Student: The target is a fluoroacetyl-CoA-specific thioesterase-like domain-containing protein from a Chloroflexota bacterium: MIGLMEITSHRSVERLLPEGHTTVGYEVHVRHLAPTAPGATIEVTTRLTEVKGNKLYFDVECREGDKLLGSGIHKRAIVPADF

The starting binder is this nanobody: QVQLQESGGGLVQPGGSLRLSCAASGSISIPVNMGWYRQTPGNQRELVATIFIGDLTKYADSLKGRFTISRENAENTVYLQMNSLKPEDTAIYYCKYLQPITTYTDRDYWGQGTQVTVSS

Structure prediction before any mutation:
Amino acid sequence: MIGLMEITSHRSVERLLPEGHTTVGYEVHVRHLAPTAPGATIEVTTRLTEVKGNKLYFDVECREGDKLLGSGIHKRAIVPADF
Amino acid sequence: QVQLQESGGGLVQPGGSLRLSCAASGSISIPVNMGWYRQTPGNQRELVATIFIGDLTKYADSLKGRFTISRENAENTVYLQMNSLKPEDTAIYYCKYLQPITTYTDRDYWGQGTQVTVSS
């Protein structure tokens, strides 16, 4: 769940950056609200909520159909892609 | 829905300056990418300048140094300062706004265009 939230957030803004830039995650605050079975189909949704300089703030949630499995916030920073 | 209102175009002499404005209104959450394109008859629209998330900028190579893109976040407005204008800068200038729709999709919005004519 957490790893997919990070990957999804990273991919959601990658096309919004000029060549030679990417993002790195530095904070995750997520509540796990319900269990899920192995092999269940889940959907992760991220929403960019704020941009402050090179800092990006996301709301993240994970669902199995209508069932909310987890939600929280995620923070990323814009950095040069070469490190 | 997002609407873009361009202004600042017109007729100017060679060597003159113009400042284009584009105000975005409607269902706007966060201004991410905005930019300016231009088009002459019989040609595709070409990039003039983009301001990206985090206020990073990119310019078409041929325009470097003469045009400056900037943004006023409080009003969702992007500007294009055009200096040292030449007759070859004559075109319709279009504002573009990129709106994130989902995690994996976005939507481009375009203004109606504003005519810039550089002629003696």
């Amino acid at each position: 769940m957490i790893g997919l939230m990070e990957i999804t957030s990273h991919r959601s803004v990658e096309r919004l950056l000029p060549e030679g830039h990417t993002t790195v995650g530095y904070e995750v605050h997520v509540r796990h609200l319900a269990p899920t079975a192995p092999g269940a189909t889940i959907e992760v949704t991220t929403r960019l909520t704020e941009v402050k300089g090179n800092k990006l703030y996301f709301d993240v949630e994970c669902r199995e159909g209508d069932k909310l499995l987890g939600s929280g916030i995620h923070k990323r920073a814009i950095v040069p892609a070469d490190f | 829905q997002v609407q873009l209102q361009e202004s600042g175009g017109g007729l100017v002499q060679p060597g003159g300056s113009l400042r284009l404005s584009c105000a975005a209104s409607g269902s706007i959450s966060i201004p991410v990418n905005m930019g300016w394109y231009r088009q002459t008859p019989g040609n595709q629209r070409e990039l003039v300048a983009t301001i990206f998330i985090g206020d990073l900028t990119k310019y078409a190579d041929s325009l470097k140094g003469r045009f400056t893109i900037s943004r006023e976040n409080a009003e969702n407005t992007v500007y294009l300062q055009m200096n040292s204008l030449k007759p070859e800068d004559t075109a319709i200038y279009y504002c573009k706004y990129l709106q994130p729709i989902t995690t994996y999709t976005d939507r481009d919005y375009w203004g109606q265009g504003t005519q810039v004519t550089v002629s003696s």

Tutor: All the structures and binding outcomes we discuss are computed predictions, with none measured experimentally.

Student: Numbering sequentially along each chain, if N33Y/L98E goes into the binder, is the complex more or less stable?

Tutor: Far less stable, by prediction, so the starting design stays. Its Asn33 in CDR1 and Leu98 in CDR3 both rest against target Leu16, and Asn33 also hydrogen-bonds to that residue's backbone. The mutant cannot be placed reliably. A bulky tyrosine may break the hydrogen bond, and glutamate may put a charge against a nonpolar side chain.

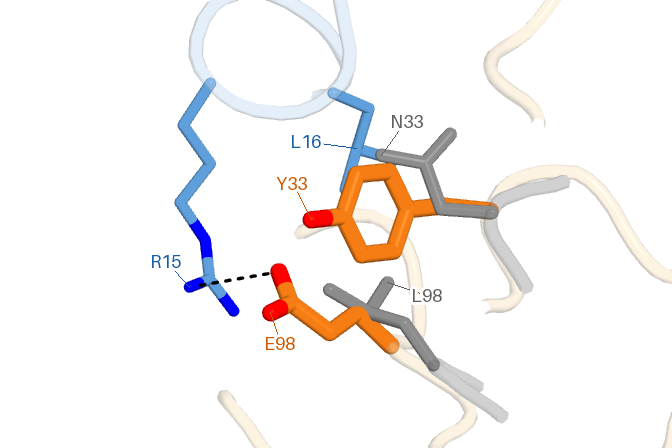
N33Y/L98E, with old side chains in gray, new ones in orange, and target Arg15 and Leu16 in blue. The close-ups each come from a single predicted structure, whose polar contacts are dashed; the discussion ignores those that don't recur across predictions.

Student: Is P100L/D106L worth synthesizing if my goal is tighter binding?

Tutor: Likely yes: predicted binding improves, and this becomes the running best. In CDR3, Asp106 forms a salt bridge with target Arg15, whereas Leu106 lies against both Arg15 and Leu16. Binder Pro100 has no steady contact, while Leu100 grazes target Ser12, Val13 and Leu48. Binder Tyr104 also gains target Ser12, although binder Ile53 loses target Leu17 and binder Thr103 loses its backbone hydrogen bond to Arg15. Added nonpolar contact plausibly outweighs the losses, but neither replacement can be credited alone.

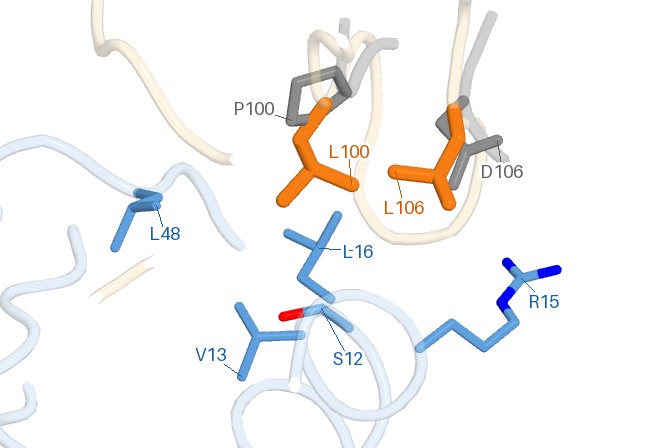
P100L/D106L with target Ser12, Val13, Arg15, Leu16 and Leu48.

Student: Would V32P/F52L bind any differently from the running best?

Tutor: Yes, it is predicted to bind far more weakly. Val32 in CDR1 touches target Leu16, and Phe52 in CDR2 lies against target Leu17 and Pro18. The mutant has no trustworthy pose, but proline may distort CDR1, and leucine lacks the flat aromatic face that suits the target's proline ring.

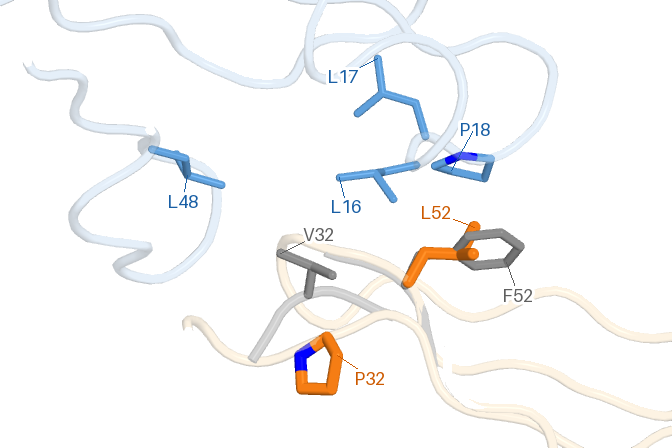
V32P/F52L with target Leu16, Leu17, Pro18 and Leu48.

Student: Rate F52I/I53Y/T103H: helps, hurts, or neutral?

Tutor: It hurts predicted binding badly. Besides removing the binder's Phe52 ring, it changes Ile53, which sits among target Leu16, Val51 and Leu56, and binder Thr103, which hydrogen-bonds to the backbone of target Thr46. The new contacts are uncertain, though tyrosine may be too large or polar for that hydrophobic patch.

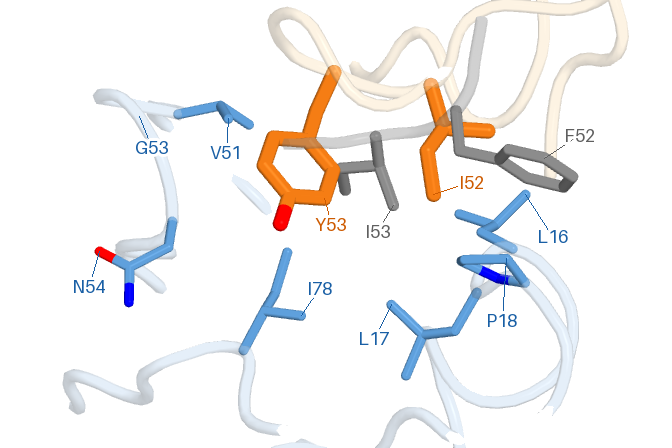
F52I/I53Y laid onto the earlier design's pose, near target Leu16, Leu17, Pro18 and Val51.

Student: With N33I/Y104L, is the complex more or less stable?

Tutor: Much less stable, as modelled. Binder Ile33 still touches target Leu16, but its side chain cannot make asparagine's hydrogen bond to the backbone. Binder Leu104 keeps tyrosine's contacts with target Arg11 and Ser12. The missing hydrogen bond is therefore the likelier cause, and new contacts elsewhere with target Thr8 and Leu17 do not compensate.

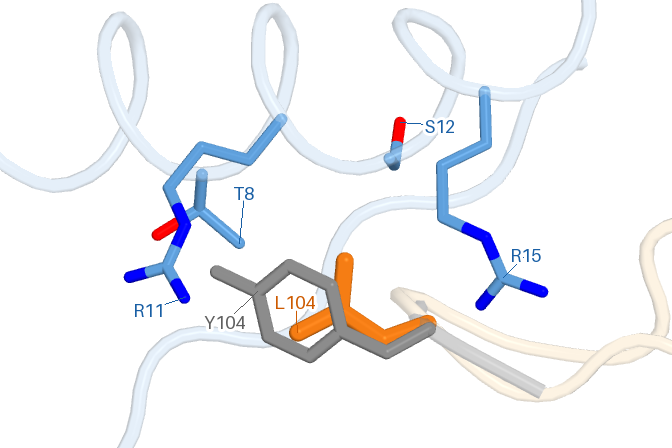
Y104L with target Thr8, Arg11, Ser12 and Arg15.

Student: Is V32F/I53L/Q99E worth making for tighter binding?

Tutor: Yes, it is expected to bind better, and all three replacements enter the running best. Binder Phe32 keeps valine's contact with target Leu16 and also reaches Leu48. Binder Leu53 retains target Leu16 and Leu56, trading Val51 for Val13 and Leu48. Binder Pro31 picks up that Val51, and binder Leu100 settles against target Ser12 and Leu16. Neither glutamine nor glutamate at binder position 99 makes steady contact, so I infer that fuller coverage of the hydrophobic patch explains the gain.

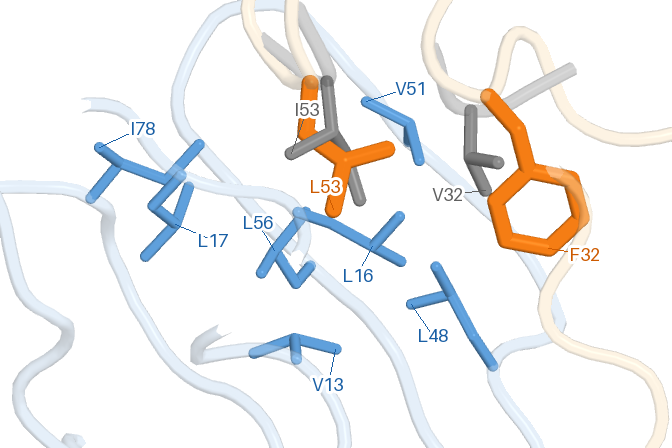
V32F/I53L with target Val13, Leu16, Leu48, Val51 and Leu56.

Student: Would F52R/L53W/L100T change how strongly the running best binds?

Tutor: Yes, computed binding is far weaker, with no dependable pose. The binder gives up Phe52 against target Leu17 and Pro18, its Leu53 in the hydrophobic patch, and its Leu100 beside target Ser12 and Leu16. Arginine brings charge, tryptophan bulk and threonine a shorter, more polar side chain, any of which could spoil the fit.

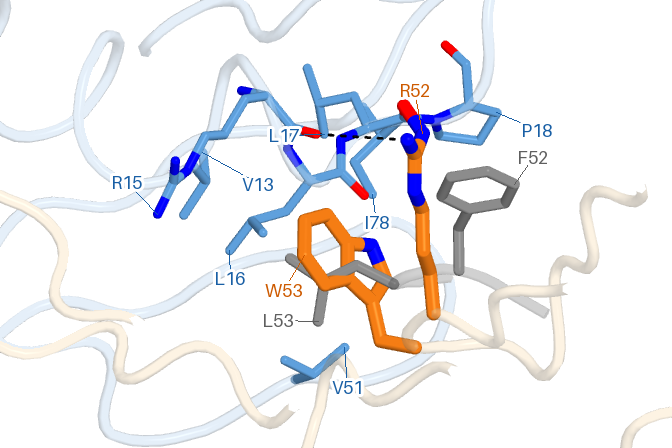
F52R/L53W with target Val13, Leu16, Leu17, Pro18 and Val51.

Student: Does L56F/L100Y/L106R help, hurt, or make no difference?

Tutor: It hurts greatly in the prediction. The binder's own Leu56, in CDR2, touches target Pro18 and His21, while its Leu100 and Leu106 both meet target Leu16. Where the mutant sits is unclear. The rings may crowd the interface, and binder Arg106 may repel target Arg15.

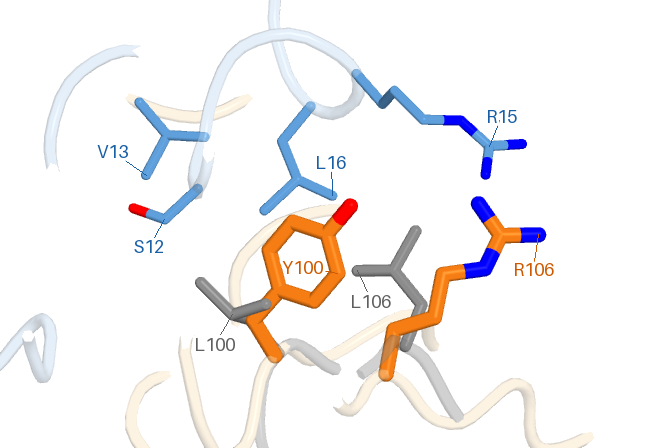
L100Y/L106R with target Ser12, Val13, Arg15 and Leu16.

Student: If L56I/L106H goes in, does the complex gain or lose stability?

Tutor: It loses a great deal of predicted stability. Binder Ile56 keeps target Pro18 and His21, but binder His106 only brushes target Arg15 and lacks leucine's contact with Leu16. Binder Leu100 also loses Leu16, and binder Tyr104 loses target Ser12. That suggests a loosened CDR3, although isoleucine's different branching may contribute.

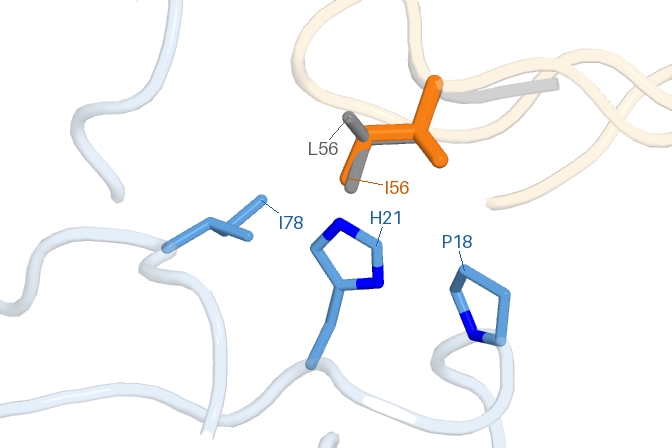
L56I with target Pro18, His21 and Ile78.

Student: Does F52N/T102D/L106V merit synthesis as a tighter binder?

Tutor: No, it is predicted to bind far worse. Binder Asn52 keeps target Pro18 but loses Leu17, and binder Val106 keeps target Arg15 but loses Leu16. Binder Thr102 only skims target Thr46, and Asp102 finds no steady partner. The smaller side chains at 52 and 106 probably cover too little nonpolar surface, even though binder Leu53 now reaches Leu17.

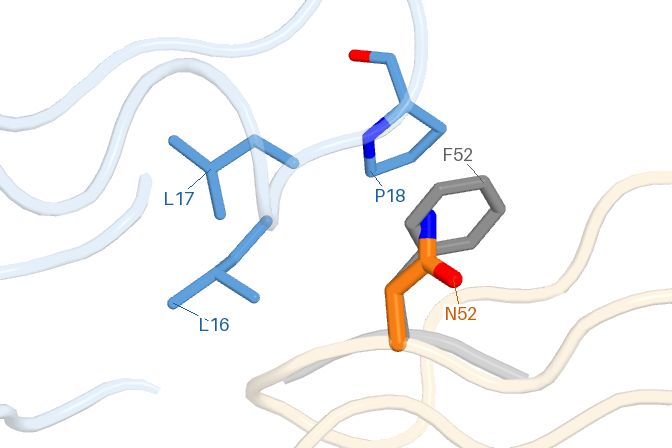
F52N with target Leu16, Leu17 and Pro18.

Student: Would L53M/L98N/L100V bind differently from the running best?

Tutor: Yes, far more weakly, as computed. Each of these binder leucines touches target Leu16, and no reliable pose shows what their successors do. Flexible methionine, polar asparagine and shorter valine may together loosen the enclosure around that residue.

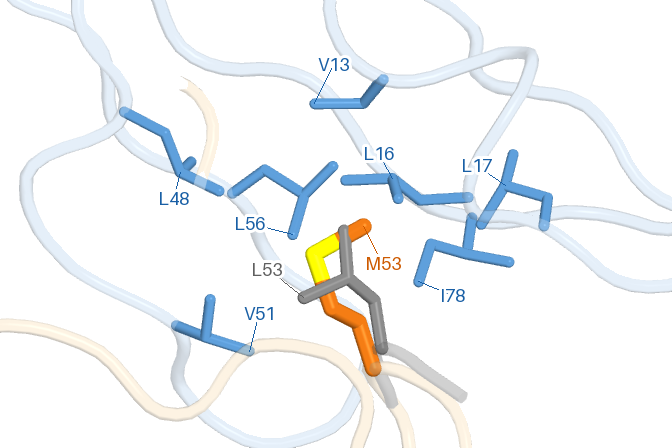
L53M with target Val13, Leu16, Leu48 and Leu56.

Student: How does L53I/L100V/L106E rate: helpful, harmful, or neutral?

Tutor: Very harmful to predicted binding. Binder Ile53 loses target Val13 and Leu48 while gaining Leu17, and binder Val100 keeps target Leu16 but loses Ser12. Binder Glu106 forms a salt bridge with target Arg15 and gives up Leu16. An exposed salt bridge competes with water, so it may not repay the lost packing.

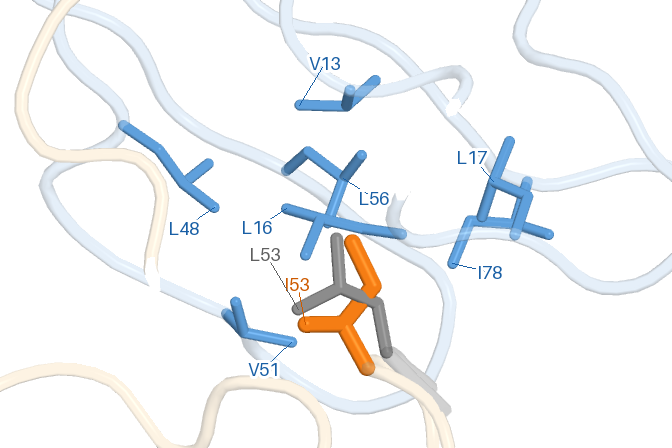
L53I with target Val13, Leu16, Leu17, Leu48 and Leu56.

Student: Would I30L/L53F/L56I make the complex more or less stable?

Tutor: Far less stable, by prediction, and the contacts do not explain it. Leu30 in CDR1 keeps isoleucine's partners, target Leu48, Thr49 and Glu50, and binder Ile56 keeps target Pro18 and His21. Binder Phe53 loses target Leu48 but adds Leu17, Val51 and Ile78. Touching more residues need not mean fitting better.

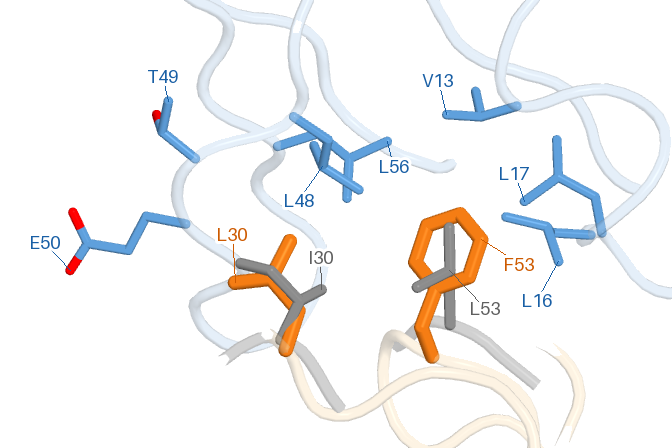
I30L/L53F with target Val13, Leu16, Leu48, Thr49 and Glu50.

Student: For tighter binding, is F52V/L53F/L56S worth synthesizing?

Tutor: No, its expected binding is far worse, and its placement is uncertain. In the running best, Phe52 and Leu56 both lean on target Pro18. Shrinking both may uncover that proline, while phenylalanine may fit the hydrophobic patch less well than binder Leu53 does.

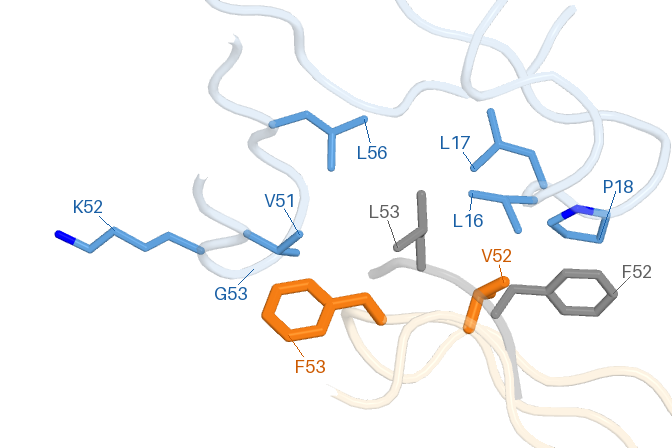
F52V/L53F laid onto the earlier design's pose, near target Leu16, Leu17, Pro18 and Val51.

Student: Does F32I/L56R leave binding any different?

Tutor: Yes, modelled binding is much weaker. Binder Ile32 still meets target Leu16 but, unlike phenylalanine, misses Leu48. Binder Leu53 also leaves Leu48, taking up target Leu17 and Val51, while binder Pro31 and Leu100 lose target Val51 and Leu16 respectively. Binder Arg56 keeps target Pro18 and His21. Uncovering Leu48 is a plausible cause, though the added charge may matter too.

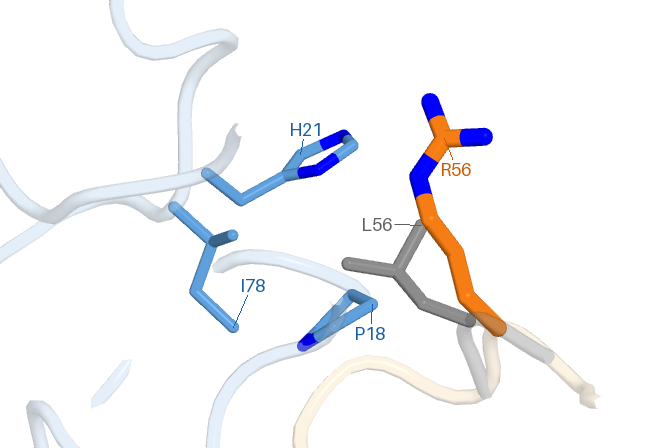
L56R with target Pro18, His21 and Ile78.

Student: Rate L98T/Y104S: helps, hurts, or neutral?

Tutor: About neutral for predicted binding, so the running best stays. Binder Thr98 only grazes target Leu16, where leucine rests against it. Binder Ser104 exchanges tyrosine's contacts with target Arg11 and Ser12 for a backbone hydrogen bond to Arg15. Binder Leu100 loses Leu16, while binder Thr103 gains a hydrogen bond between its backbone and that of target Thr46. The new bonds may offset the lost packing.

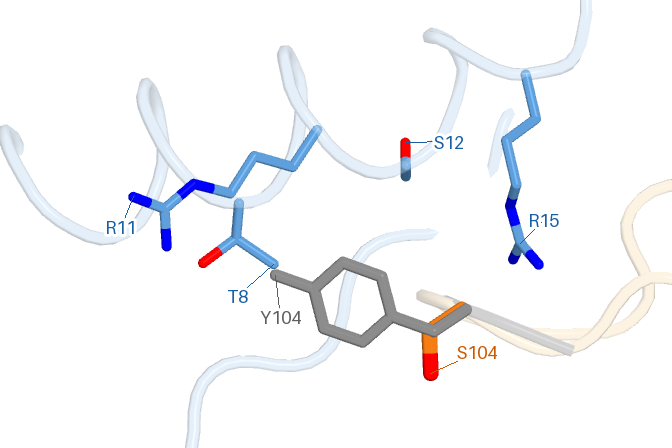
Y104S with target Thr8, Arg11, Ser12 and Arg15.

Student: Which design is best overall?

Tutor: The one carrying V32F/I53L/Q99E/P100L/D106L, which has a confidently modelled interface and is predicted to bind far better than the start: QVQLQESGGGLVQPGGSLRLSCAASGSISIPFNMGWYRQTPGNQRELVATIFLGDLTKYADSLKGRFTISRENAENTVYLQMNSLKPEDTAIYYCKYLELITTYTLRDYWGQGTQVTVSS

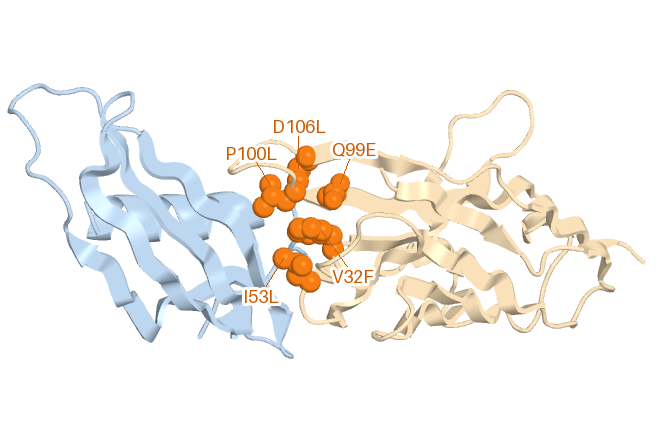
The whole final complex, with the target pale blue, the binder pale orange and side chains that differ from the start as orange spheres.

Student: What does this target want from a binder?

Tutor: The predictions favor a nonpolar enclosure around target Leu16, built from binder Phe32, Leu53, Leu98, Leu100 and Leu106, with Asn33 hydrogen-bonding to the target backbone there. Binder Ile30, Phe32 and Leu53 cover target Leu48, while an aromatic ring at binder position 52 and leucine at 56 cover target Pro18. At binder position 106, the favored designs carry a leucine that reaches both target Arg15 and Leu16 rather than an acid that pairs with Arg15 alone. Binder positions 98 and 104 tolerate threonine and serine together.

The predictions disfavor mutants that replace binder Asn33 or Phe52, put charge into the nonpolar contacts, or swap the leucines at 53, 56, 100 and 106, even for similar side chains. Because every mutant combines replacements, these preferences for individual positions remain inferences.